# Fitting a minibinder to sigma-24

How does a small protein grip a helical surface where oily side chains sit among charged and polar ones? It has to cover the oily patches without stranding polar groups away from water. That is the problem posed by this site on RNA polymerase subunit sigma-24 from Propionibacteriales.

The target sequence: MTHPDPQRSFEEYVTARWAALYRTAHLLTGDRTAAEDLLQTTLIKVLAQWPRVRRADSPDAYVRKMLLNEMLGERRKTGRRAQKAHLVPVPRPPADPAADSSTRLDLWAQVQVLPPRQRAVLVLRYYEDLSEAEIADVLGVSTGTVKSQASLALRTLRARQAHPADRAHPTHPSTEEVS

The starting binder, 94 residues long: MAKQDPNYKPTKKELKQAKKQIKAVVKQLKKQKPDSDEGKFKDQMMATWQMFPVFQRNKIPKEKALKILKEEVSDEEYEFIGRVISRLYDNVNA

Every structure and binding outcome here is computed rather than measured. Each round makes one change to the running best binder and compares the two.

## Round 1: Glutamate at 37

Asp37, in the binder's second helix, forms a salt bridge with the target's Arg32. What verdict would you give glutamate in place of Asp37?

Prediction: Favourable; binding goes up.

Glu37 still rests against Arg32 but loses the salt bridge, so the contacts don't explain the gain. The change is carried forward.

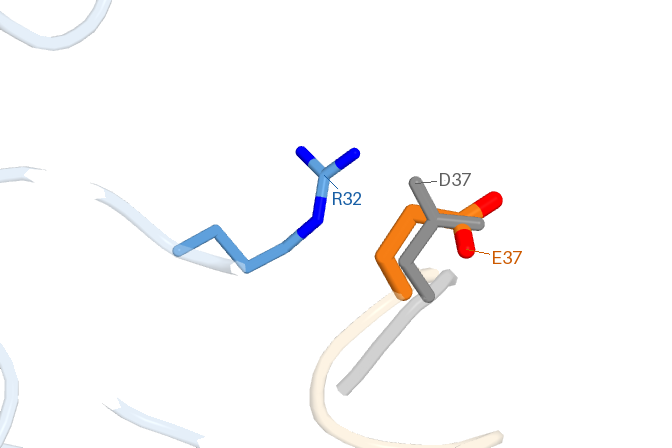
Glutamate (orange) in place of Asp37 (gray), with the target's Arg32 in blue. Here and below, any dashes link polar atoms that lie close in one sampled model; a bond that most other predictions lack is treated as absent in the text.

## Round 2: Phenylalanine at 38

The binder's Glu38 hydrogen-bonds to the target's Trp18 and lies against its Tyr22. What happens with phenylalanine in place of Glu38?

Prediction: Binding gets much weaker.

No reliable bound arrangement emerges. Aromatic neighbours might seem to invite another ring, but this one probably lacks a polar tip that the site favours. Glu38 stays.

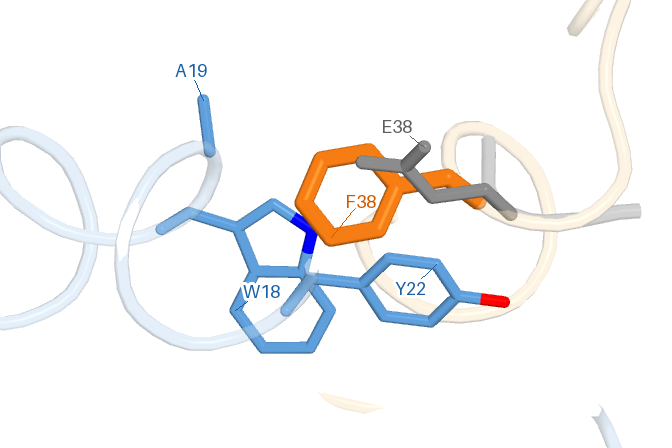
Phenylalanine in place of Glu38, overlaid on the earlier design's pose, with target residues Trp18, Ala19 and Tyr22.

## Round 3: Valine at 41

The binder's Phe41 nestles against the target's Trp18, Tyr22 and Glu36. Could valine in place of Phe41 give a tighter hold?

Prediction: No, a far looser hold.

The binder's placement becomes uncertain. Valine is probably too short to cover the same surface, and it suits helices less well. Phe41 stays.

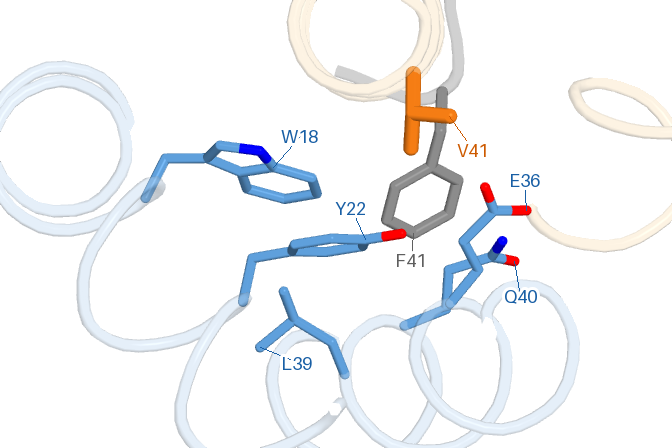
Valine in place of Phe41, with target residues including Trp18, Tyr22 and Glu36.

## Round 4: Arginine at 38

Could arginine in place of Glu38, reversing the charge beside the target's Trp18 and Tyr22, boost affinity?

Prediction: No, it likely reduces binding sharply.

There is no dependable complex to inspect. Arginine is longer and has no side-chain oxygen to accept a hydrogen bond, either of which may matter. The change is dropped.

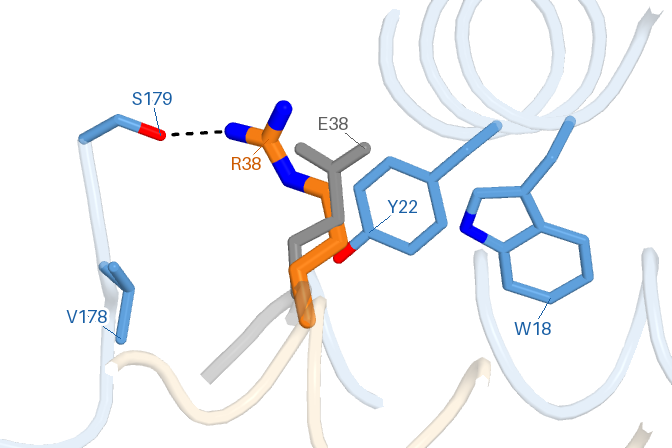
Arginine in place of Glu38, with target residues including Trp18 and Tyr22.

## Round 5: Histidine at 41

The binder's Phe41 ring spans the target's Trp18, Tyr22 and Glu36. How would you judge histidine in place of Phe41?

Prediction: Strongly unfavourable; binding goes far down.

The variant has no convincing docked position. A smaller, more polar ring seems a poor substitute for phenylalanine's hydrophobic face, so Phe41 remains.

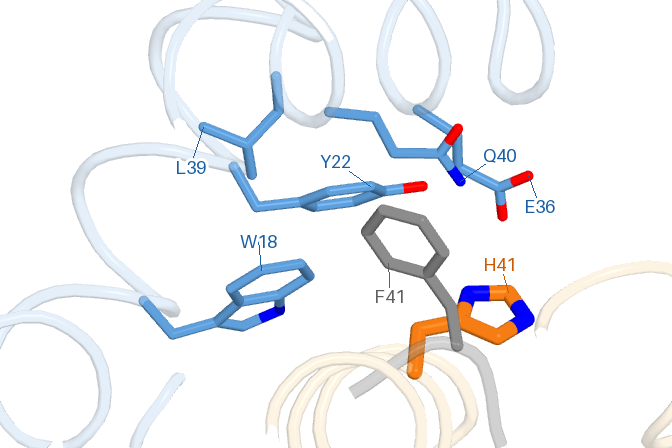
Histidine in place of Phe41, with target residues including Trp18, Tyr22 and Glu36.

## Round 6: Glycine at 53

Pro53, further along the binder's second helix, touches the target's Gln7. What happens with glycine in place of Pro53?

Prediction: Binding improves.

Gly53 makes no lasting target contact. Elsewhere, the backbone of the binder's Trp49 gains a hydrogen bond to Gln7, while its Met46 and Val92 reach the target's Trp18 and Ala48, respectively. Removing a rigid proline may let the helix settle. Gly53 joins the running best.

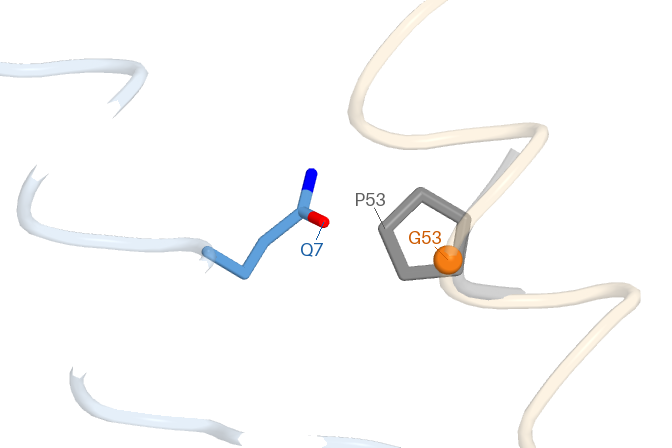
Glycine in place of Pro53, with the target's Gln7.

## Round 7: Asparagine at 37

The binder's Glu37 leans on the target's Arg32. Could asparagine in place of Glu37 tighten the hold?

Prediction: No, the hold stays similar.

Asn37 keeps that contact, suggesting that a negative charge is optional here. The running best keeps Glu37.

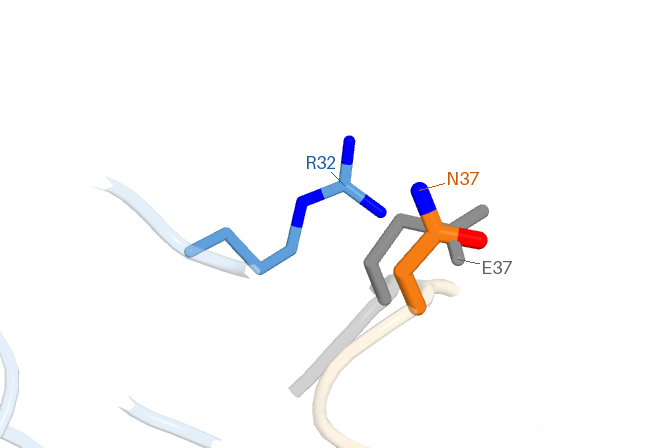
Asparagine in place of Glu37, with the target's Arg32.

## Round 8: Leucine at 38

The binder's Glu38 still hydrogen-bonds to the target's Trp18 and touches its Tyr22. Could leucine in place of Glu38 strengthen binding?

Prediction: No, it likely weakens binding greatly.

Leu38 touches Tyr22, but the hydrogen bond is gone, and the binder's Val92 leaves the target's Ala48. Hydrophobic contact alone appears insufficient here. Glu38 stays.

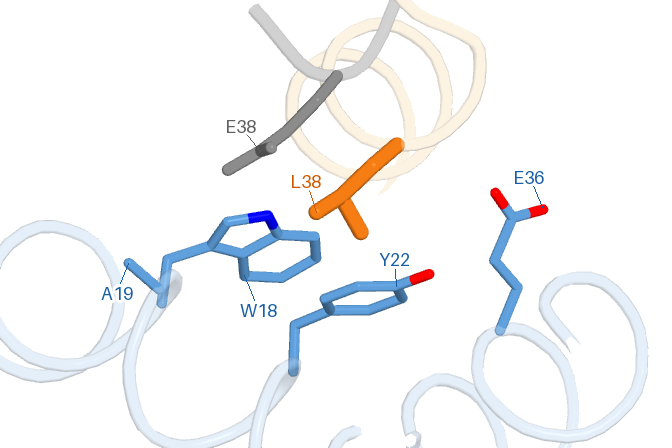
Leucine in place of Glu38, with target residues including Trp18 and Tyr22.

## Round 9: Asparagine at 42

The binder's Lys42 lies against the target's Trp18. What is your verdict on asparagine in place of Lys42?

Prediction: Unfavourable; binding falls steeply.

The modelled complex is too uncertain to read. Short, polar asparagine probably offers the tryptophan ring too little surface. Lys42 is retained.

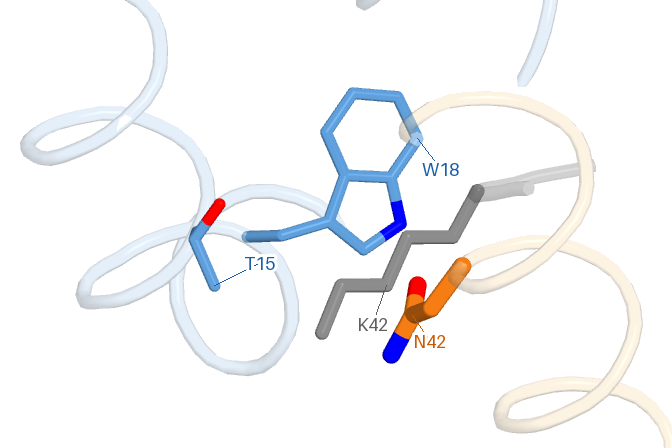
Asparagine in place of Lys42, with the target's Thr15 and Trp18.

## Round 10: Phenylalanine at 49

The binder's Trp49 presses on the target's Phe10 and Leu43, and its backbone hydrogen-bonds to the target's Gln7. What happens with phenylalanine in place of Trp49?

Prediction: Binding gets stronger.

Phe49 keeps these contacts and adds the target's Leu47. The binder's Met46 trades the target's Trp18 for Glu11, and the binder's Phe41 loses the target's Tyr22. The smaller ring may fit this oily patch more comfortably. Phe49 is carried forward.

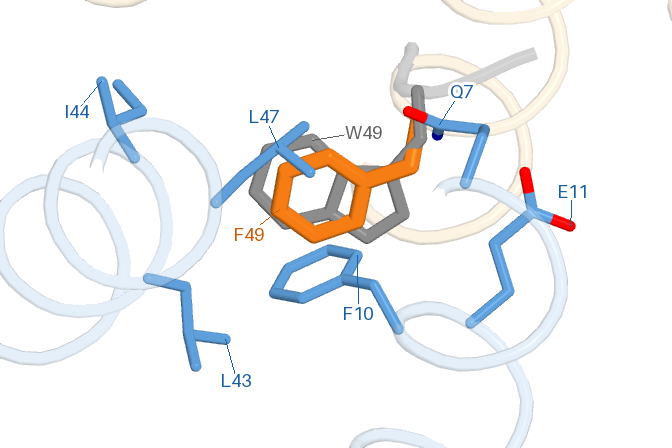
Phenylalanine in place of Trp49, with target residues including Gln7, Phe10, Leu43 and Leu47.

## Round 11: Threonine at 49

Could threonine in place of Phe49, which covers the target's Phe10, Leu43 and Leu47, give a firmer grip?

Prediction: No, the grip is much the same.

Thr49 keeps Phe10 and Leu47 but loses Leu43 and the backbone bond to the target's Gln7. The binder's Phe41, Met45 and Leu88 pick up the target's Leu39, Leu43 and Leu47, respectively, perhaps compensating. Phe49 stays.

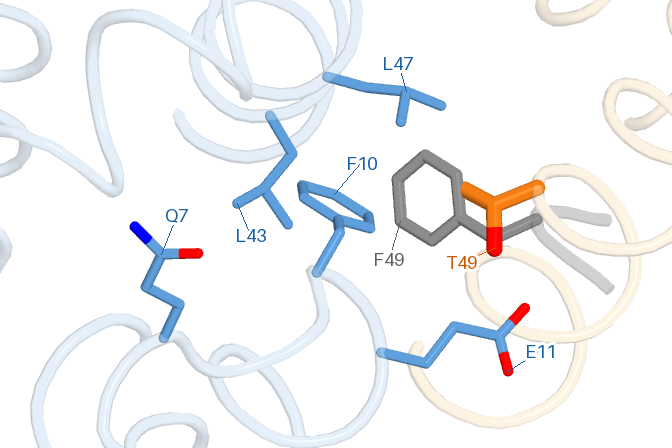
Threonine in place of Phe49, with target residues including Phe10, Leu43 and Leu47.

## Round 12: Alanine at 91

Asn91, in the binder's fourth helix, rests on the target's Ile44. Could alanine in place of Asn91 raise affinity?

Prediction: No, binding likely stays level.

Ala91 only grazes the target's Ile44 and Ala48, while the binder's Leu88 reaches the target's Leu47, possibly offsetting the loss. Asn91 remains.

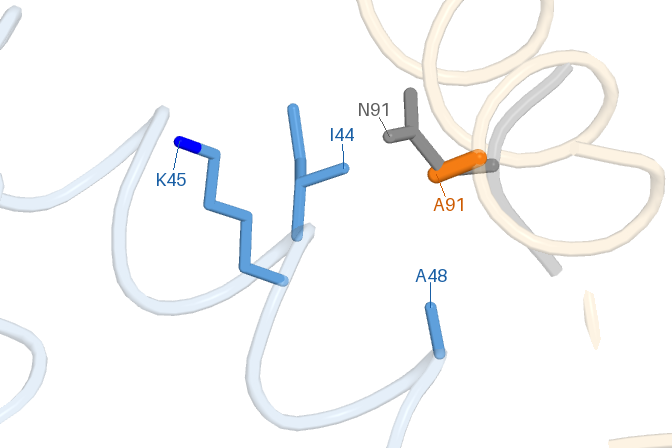
Alanine in place of Asn91, with the target's Ile44, Lys45 and Ala48.

## Round 13: Histidine at 42

How would you rate histidine in place of Lys42, which flanks the target's Trp18?

Prediction: Neutral; binding is flat.

His42 also meets Trp18, and the binder's Phe41 regains the target's Tyr22. A ring may supply, like lysine's long chain, the surface that asparagine lacks. Lys42 stays.

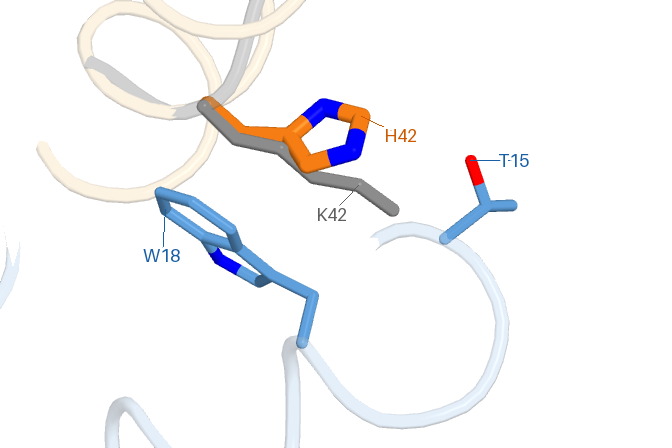
Histidine in place of Lys42, with the target's Thr15 and Trp18.

## Round 14: Glutamine at 38

In the running best, Glu38 touches the target's Tyr22 but no longer hydrogen-bonds to its Trp18. What happens with glutamine in place of Glu38?

Prediction: Nothing really; binding is roughly unchanged.

Gln38 keeps Tyr22, which the binder's Phe41 also regains. Glutamine preserves glutamate's shape and an oxygen at the tip, so the charge seems dispensable. Glu38 remains.

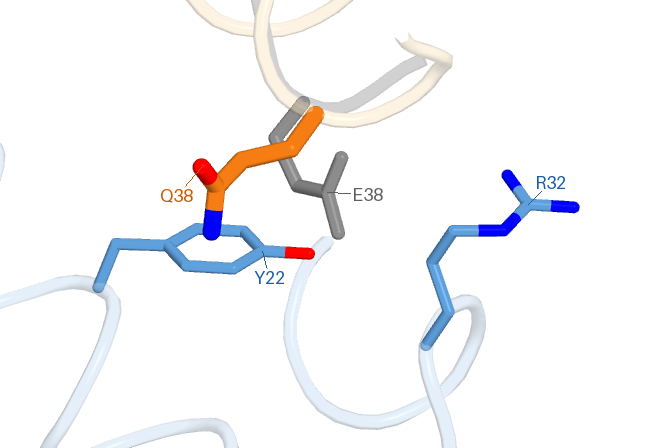
Glutamine in place of Glu38, with the target's Tyr22 and Arg32.

## Round 15: Histidine at 57

The binder's Arg57 just brushes Asp5, in a target loop. Could histidine in place of Arg57 tighten the hold?

Prediction: No, the hold stays similar.

His57 has no consistent target partner, and such a marginal contact probably contributes little anyway. Arg57 stays.

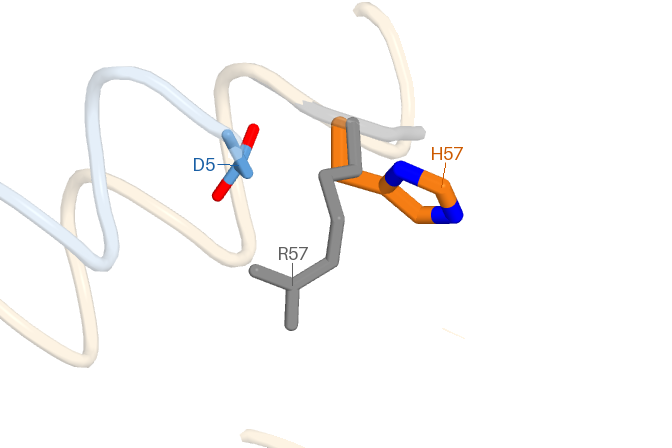
Histidine in place of Arg57, with the target's Asp5.

## Round 16: Tyrosine at 38

Could tyrosine in place of Glu38, which sits against the target's Tyr22, boost affinity?

Prediction: No, binding likely holds steady.

Tyr38 contacts the target's Trp18 and Tyr22 and hydrogen-bonds to Trp18. Its hydroxyl may explain why it is tolerated while phenylalanine is not, although the two are tested on different running bests. Glu38 is retained.

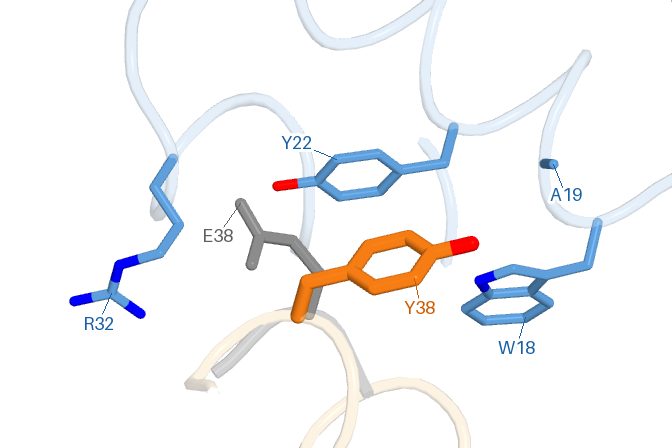
Tyrosine in place of Glu38, with target residues including Trp18 and Tyr22.

## Round 17: Glutamine at 46

The binder's Met46 lies across the target's Glu11 and Val14. What verdict would you give glutamine in place of Met46?

Prediction: Neutral; binding is about the same.

Gln46 exchanges those contacts for a hydrogen bond to the target's Thr15, and the binder's Phe41 regains the target's Tyr22. The trade appears even, and Met46 stays.

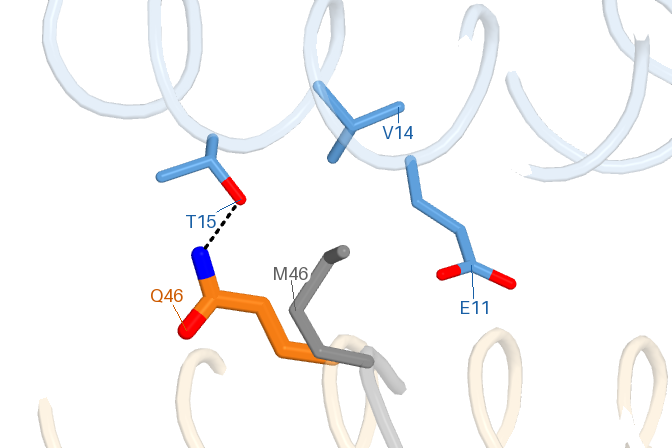
Glutamine in place of Met46, with the target's Glu11, Val14 and Thr15.

## What this target wants

The best design comes from round 10, with glutamate in place of Asp37, glycine in place of Pro53 and phenylalanine in place of Trp49. Its interface is modelled with confidence, and it is predicted to bind far better than the start.

Its sequence: MAKQDPNYKPTKKELKQAKKQIKAVVKQLKKQKPDSEEGKFKDQMMATFQMFGVFQRNKIPKEKALKILKEEVSDEEYEFIGRVISRLYDNVNA

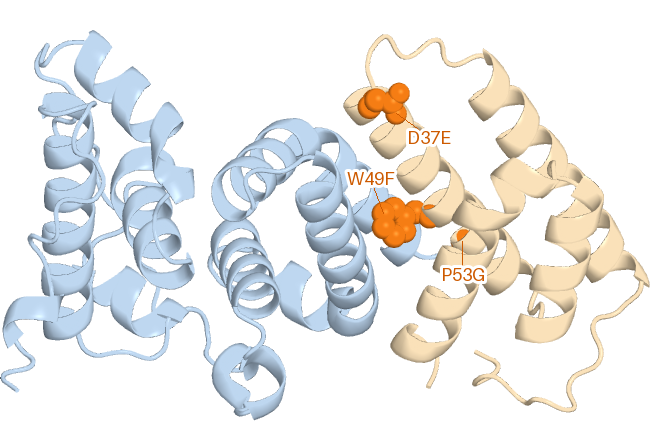
The final complex, with the target pale blue, the binder pale orange and side chains that differ from the start as orange spheres.

The predictions favour a binder whose second helix is anchored around the target's Trp18 and Tyr22. Binder position 41 prefers phenylalanine to valine or histidine. Position 42 suits lysine or histidine, but not asparagine. Position 38 accepts an oxygen-bearing tip, as in glutamate, glutamine or tyrosine; avoid phenylalanine, leucine and arginine there.

Further along, the predictions favour phenylalanine or threonine over bulky tryptophan at 49, and glycine over proline at 53. Position 37 does better with glutamate than aspartate, with asparagine about equal to glutamate. Positions 46, 57 and 91 each tolerate the one alternative tried.

The binder's Met45, Val84, Arg87 and Leu88 fill out the modelled interface around the target's Gln40, Thr41 and Ile44, through hydrophobic contact and arginine's hydrogen bonds. They are never varied, so their preferences remain untested.